# Editing a nanobody against a Bacillota nucleotidyl transferase domain

The target was a polymerase nucleotidyl transferase domain-containing protein from Bacillota, possibly just one domain of it.

Target sequence: MPYLNLSEEKALNEFSSKVKGVLGKNLYELKLFGSKSTGGFHTESDIDVLIIVNKRDEQTLDAISDALLDVELEYNSRISPVVLTIVEFLQNQKHQTLFYHEVERNGVTL

Starting nanobody: QLQLVESGGGLVQAGGSLRLSCTASGSISKAGWFRQGPGKEREFVASIRWSSGSTYYADSVKGRFTISRDNAKNTLYLQMNSLKSEDTAVYYCAAVGRYPYYRLRVHWGKGTRVTVSS

Modelled complex:
């Protein structure tokens, strides 16, 4: 893990594992991005995670929220996932957004 | 920024009851109560999925505690009955916000103290 301390790395690994397990085929992509992937972070920076899914319904958000609360309780981490659909991510690519370029340039597949 | 404000803590004798409240300032998907006793790590007490109302409880509180919510007031409750000395803790409200635009983040309240005397 690029610029994570030991506790953050354990938290992110556990979060990644839980998300993969609960989302199954609905999960398209799971990436670390933002300052923790590049080393440009400041004190109290979040661990930014991109979750790309086929469907973003209430059941999906509930499942990710469950995983997030479990990991936060154990590690007191600052994992902050952004949940996009495949279509929304492709729109970011089409419009060449700063977000798209950050993910493409610096994203780390989990 | 989602804010959570707890109330309802206090001193109570064993066997007594208290009701905790937590009011959220914004949209949430899941909320719960956690507690930290003297010299202990923070532990799960109860949670509720905001959309469905489905509830979950730690084994140590099942049958004694009831979590509920009021959507109109955007408020989470914890009814605590048959209190025991081991329930003495600072109780924290936590919720998963999803603002802005499906960015999920856990938010914690400042906590409310519950002391159960024997």

The site combined a helical face, mixing acidic E58, D62 and D66 with hydrophobic L61, L68, L69 and L73, and a strand running from S80 to L84, with D46 and D48 nearby. All structures and outcomes here came from prediction, and none from measurement.

Each variant was compared with the parent, the best design up to that point. Edited positions belong to the binder, and the residues they touch belong to the target.

## 1. Positions 30, 102 and 104

The first variant combined K to N at position 30, Y to E at position 102 and L to S at position 104. K30 had formed a salt bridge with D66, while Y102 and L104 had lain along the target strand.

It ranked far worse, and no reliable pose emerged. Lost charge pairing and hydrophobic contact may both have contributed.

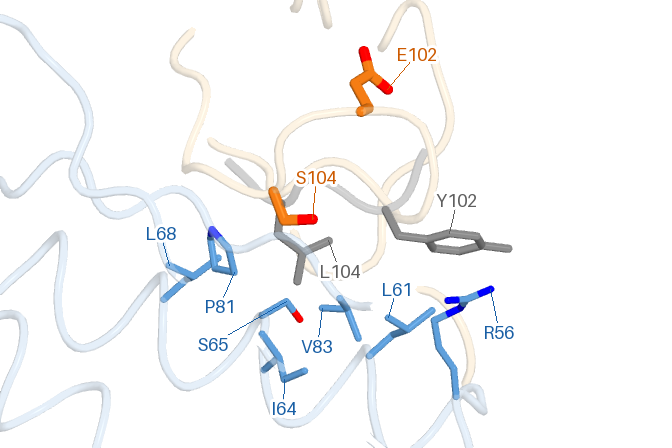
L to S at position 104 and Y to E at position 102, with old side chains gray, new ones orange and target residues, including P81 and V83, blue. Dashes in these pictures mark polar contacts in a single prediction; only those that persist from model to model count as bonds in the text.

## 2. Position 96

The edit was V to I at position 96, where valine had touched S65 and L69.

It was predicted to be neutral and was not kept. Isoleucine reached the same residues, so its extra carbon apparently added little.

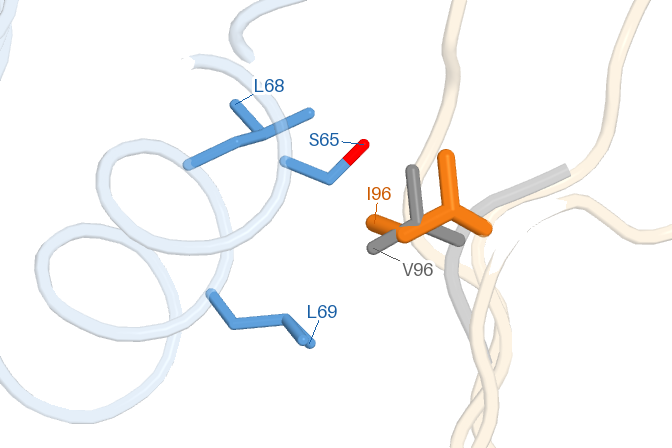
V to I at position 96, beside target S65, L68 and L69.

## 3. Positions 49, 102 and 105

This variant carried R to K at position 49, Y to F at position 102 and R to Q at position 105. R49 had paired with D66 and R105 with D46, while Y102 had contacted R56, L61 and V83.

The ranking hardly moved, and the parent stayed. K49 only grazed D66, but F102 kept the backbone hydrogen bond to V83 and Q105 hydrogen-bonded to D46, which perhaps preserved enough of the interface.

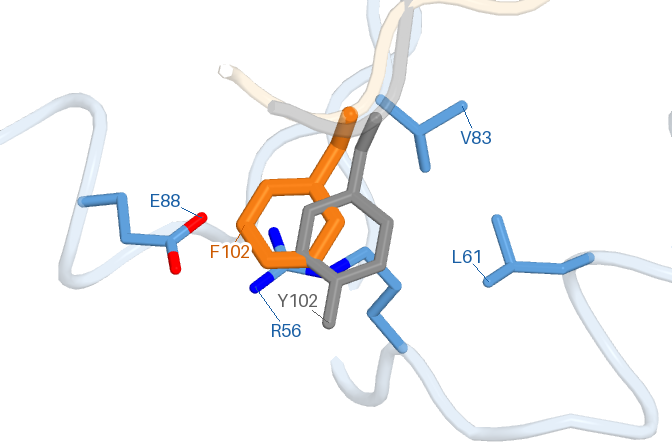
Y to F at position 102, beside target R56, L61 and V83.

## 4. Position 104

Next came L to V at position 104. Leucine had nestled against I64, P81 and V83, its backbone hydrogen-bonding to S80 and P81.

The edit was predicted to be strongly deleterious. Valine retained only the P81 contacts, and was probably too short to fill this hydrophobic patch.

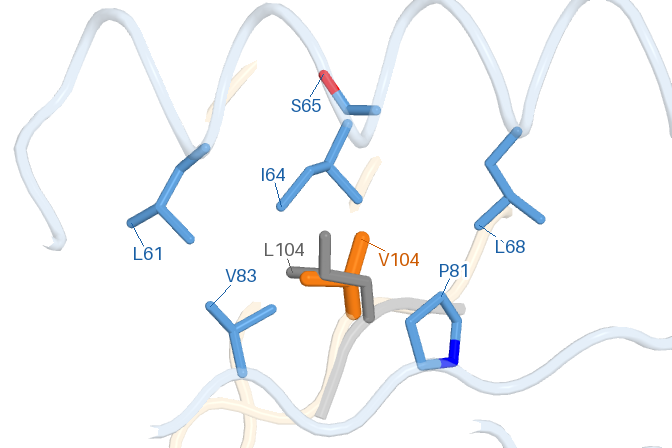
L to V at position 104, among target I64, P81 and V83.

## 5. Position 104

L to D at position 104 replaced the same leucine between I64, P81 and V83.

This variant ranked far worse and could not be placed confidently on the target. Burying a charge among nonpolar residues was the likely cost.

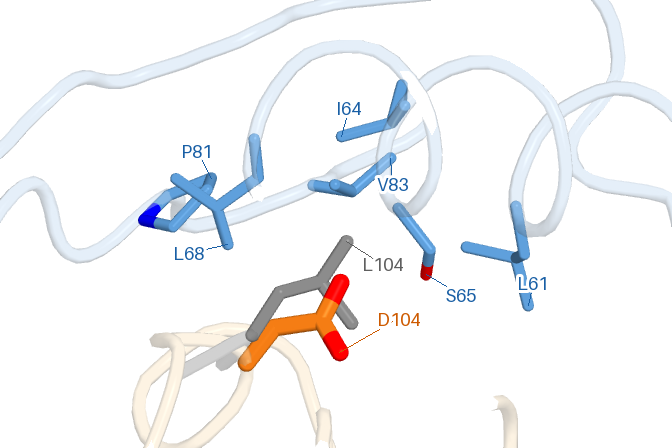
L to D at position 104, among target I64, P81 and V83.

## 6. Position 51

S to Y at position 51 enlarged a residue that had only brushed E58 and D62.

The edit was computed to be neutral and was dropped. Tyrosine leaned on E58, suggesting that extra contact here was tolerated but worth little.

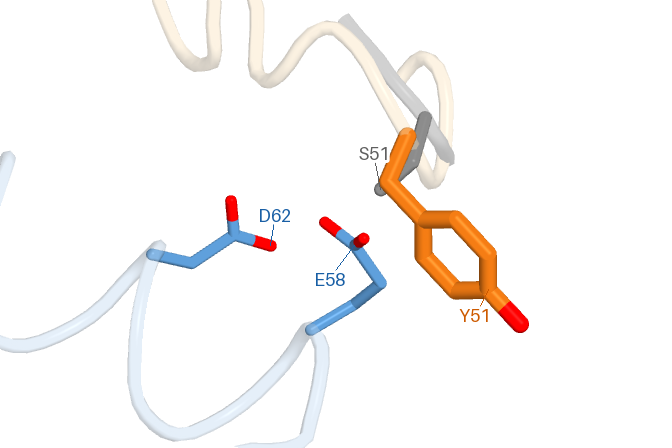
S to Y at position 51, near target E58 and D62.

## 7. Positions 101, 102 and 105

The edits were Y to R at position 101, Y to F at position 102 and R to Y at position 105. Y101 had touched L84 and hydrogen-bonded to E88, Y102 had met R56, L61 and V83, and R105 had paired with D46.

The combination was computed to be unfavorable. F102 kept the old contacts, but R101 scarcely reached the target and Y105 exchanged the salt bridge for a hydrogen bond and packing. Either loss could have mattered.

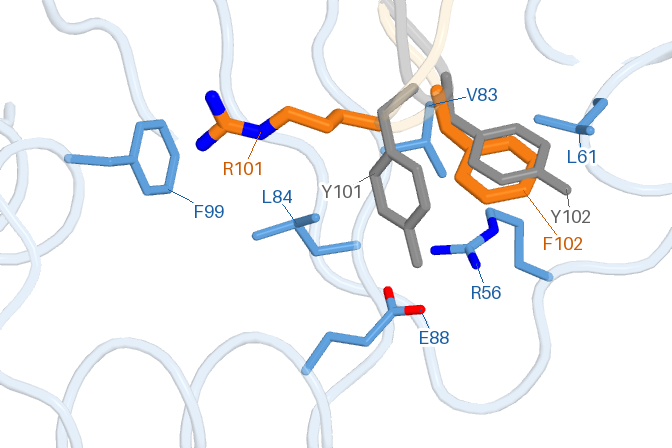
Y to F at position 102 and Y to R at position 101, near target V83, L84 and E88.

## 8. Position 106

V to I at position 106 altered a residue resting against L68, L69 and E72.

It was predicted to destabilize the complex. Isoleucine had the same neighbors, so its contacts did not explain the result, though binder R105 now lay near the like-charged target R78.

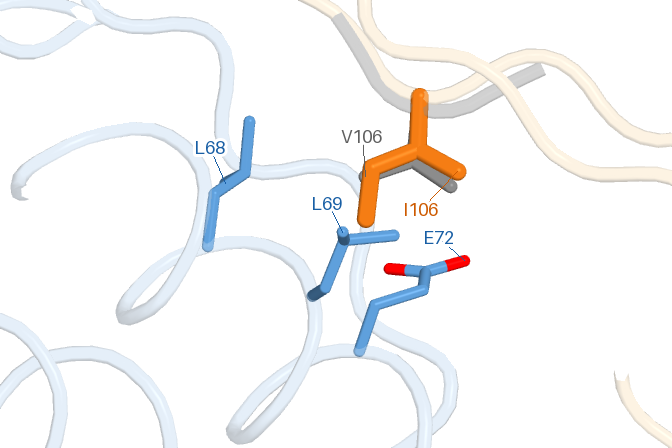
V to I at position 106, against target L68, L69 and E72.

## 9. Position 29

The edit was S to V at position 29, where serine had hydrogen-bonded to S65.

It was predicted to be beneficial, and this variant became the parent. Valine touched L61, while binder K30 and R49 gained salt bridges to D62, with R49 giving up D66. The hydrophobic contact and rearranged charge pairs probably outweighed the lost hydrogen bond.

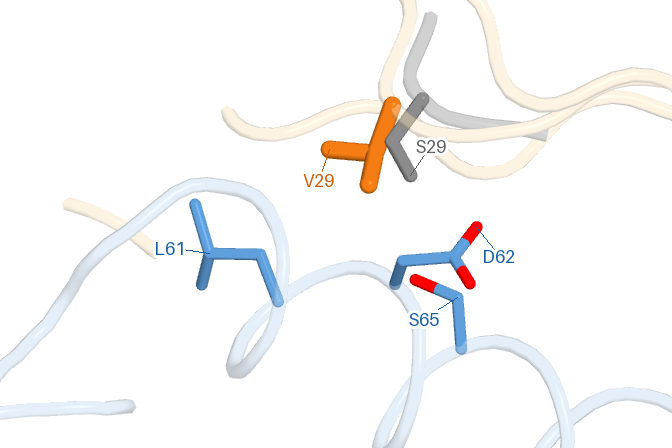
S to V at position 29, near target L61, D62 and S65.

## 10. Position 102

Y to G at position 102 removed the ring that had contacted R56, L61 and V83.

The variant ranked better and became the parent. Glycine kept the backbone hydrogen bond to V83 and added no contacts, leaving the gain unexplained. A more flexible backbone may have settled more easily along the strand.

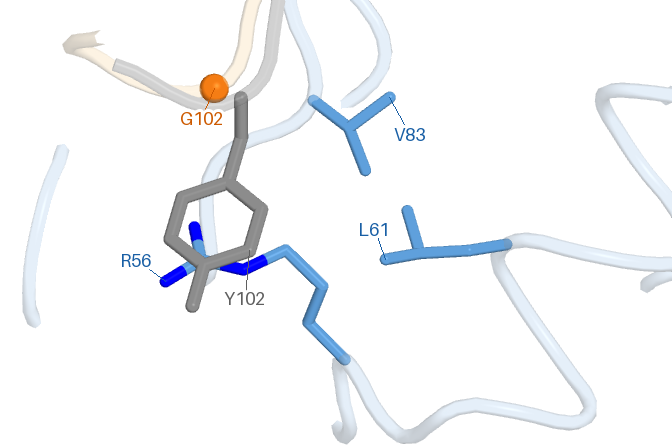
Y to G at position 102, beside target R56, L61 and V83.

## 11. Positions 29, 49 and 101

This variant joined V to L at position 29, R to Y at position 49 and Y to G at position 101. V29 had touched L61, R49 had paired with D62, and Y101 by now only skimmed V82 and L84.

The edits were predicted to stabilize the complex, and all were carried forward. L29 stayed on L61, G101 remained marginal, and Y49 lay against D62 and D66, hydrogen-bonding to the latter. The ring and hydroxyl plausibly suited this helix, but their contribution was not isolated.

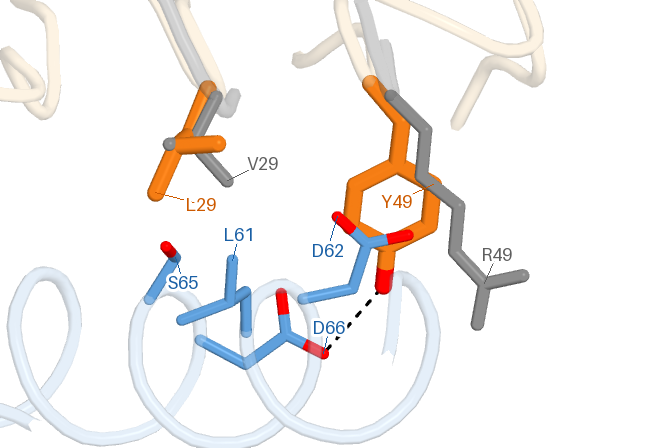
R to Y at position 49 and V to L at position 29, facing target L61, D62 and D66.

## 12. Positions 54, 102 and 105

The edits were S to T at position 54, G to K at position 102 and R to Q at position 105. S54 had lacked a steady partner, G102 had bonded to the V83 backbone, and R105 had paired with D46 near R78.

The variant ranked worse. T54 still had no steady partner, K102 paired with E88 but approached the positive R56, and Q105 hydrogen-bonded to D46, R78 and S80. Repulsion, lost flexibility or the missing D46 salt bridge might have been responsible.

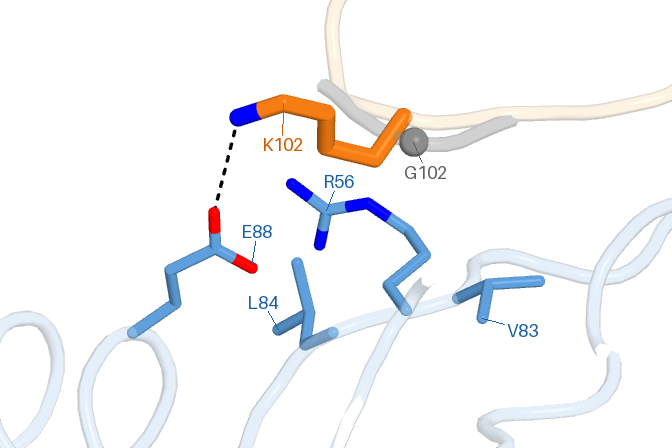
G to K at position 102, near target R56, V83 and E88.

## 13. Positions 29, 30 and 49

Here L to F at position 29 accompanied K to S at position 30 and Y to K at position 49. L29 had touched L61, while K30 had formed a salt bridge and Y49 a hydrogen bond with D66.

The set was predicted to be deleterious. F29 left L61, and S30 and K49 touched D66 without those polar bonds, suggesting a poorer match to the helix.

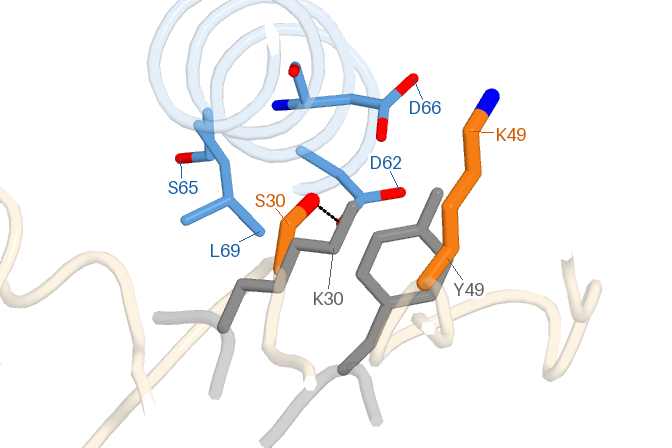
K to S at position 30 and Y to K at position 49, facing target D62, S65 and D66.

## 14. Position 49

Y to E at position 49 replaced the ring lying against D62 and D66.

The edit was computed to be highly unfavorable. Glutamate sat close to both aspartates, making charge repulsion the likely cause.

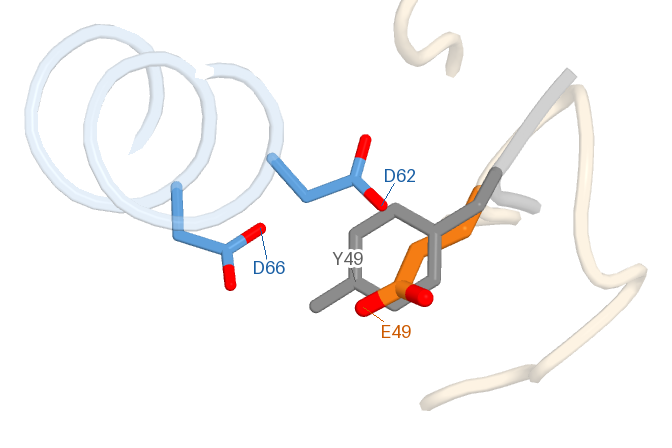
Y to E at position 49, facing target D62 and D66.

## 15. Position 29

L to V at position 29 shortened the side chain touching L61.

The variant ranked about level with the parent, so leucine stayed. Valine also reached L61, implying that the gain in variant 11 came mainly from position 49, position 101 or both.

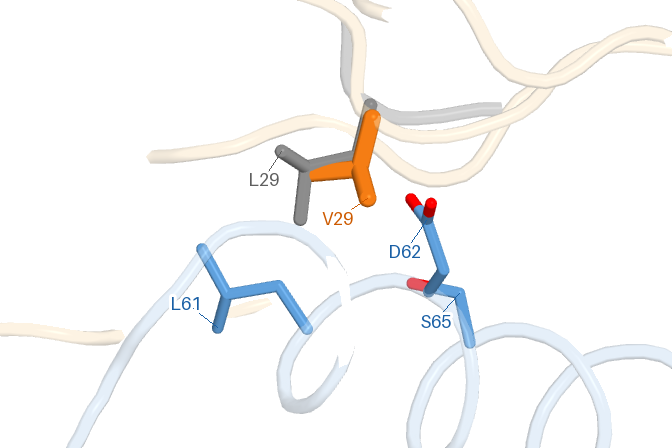
L to V at position 29, near target L61, D62 and S65.

## 16. Position 104

The edit was L to E at position 104. In this parent, leucine had touched V83 and bonded through its backbone to S80 and P81.

It was predicted to destabilize the complex. Glutamate kept the backbone bonds and touched P81 but lost V83, suggesting that the hydrophobic side chain mattered as well.

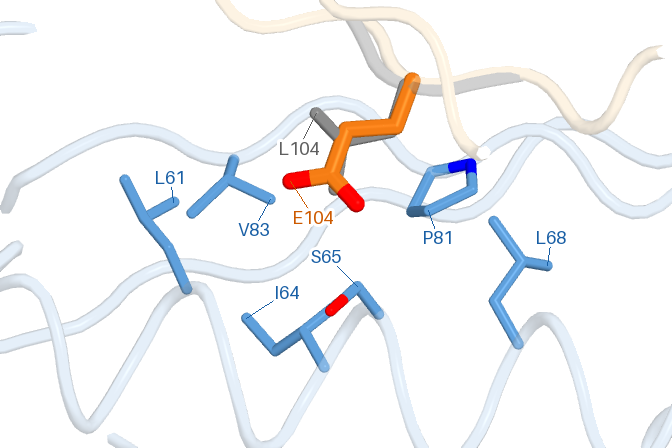
L to E at position 104, among target I64, P81 and V83.

## 17. Positions 29, 96 and 102

This variant combined L to D at position 29, V to L at position 96 and G to Y at position 102. The old residues had contacted L61, S65 and the V83 backbone, respectively.

It ranked far worse. D29 lost L61 and sat near the negative D62, L96 stayed on S65, and Y102 again touched R56 and V83. Repulsion and the reversal of variant 10 probably both contributed.

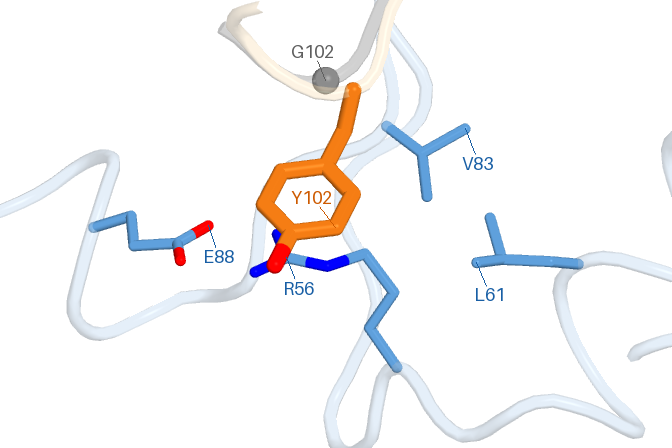
G to Y at position 102, beside target R56, L61 and V83.

## What this target wants from a binder

The best design was variant 11, which ranked far better than the start and differed from it by L29, Y49, G101 and G102.

Final sequence: QLQLVESGGGLVQAGGSLRLSCTASGSILKAGWFRQGPGKEREFVASIYWSSGSTYYADSVKGRFTISRDNAKNTLYLQMNSLKSEDTAVYYCAAVGRYPGGRLRVHWGKGTRVTVSS

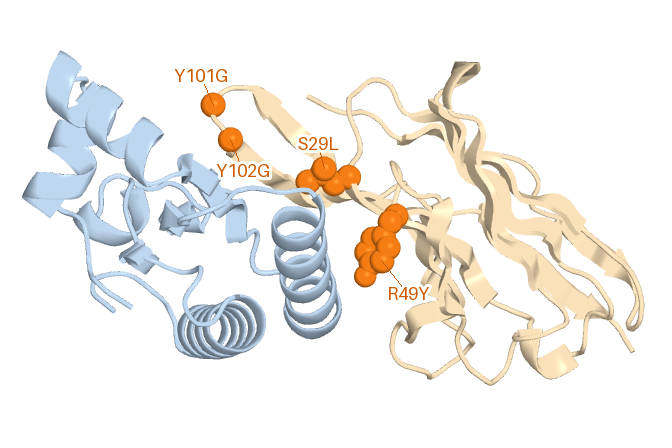
The final complex, with the target pale blue, the binder pale orange and side chains that differ from the start as orange spheres.

Along the target strand, the predictions favor backbone pairing through binder positions 102 and 104, with glycine at 102 and leucine at 104. Binder R103, never edited, and R105 supply salt bridges to target D48 and D46.

On the helical face, they favor valine or leucine at binder position 29 against target L61, and valine over isoleucine at 106. The best design also meets target D66 with binder K30 and Y49, although neither was shown to be optimal.

The predictions argue against acidic side chains facing target D62 and D66, shorter or charged replacements for binder L104, and bulk at binder position 102.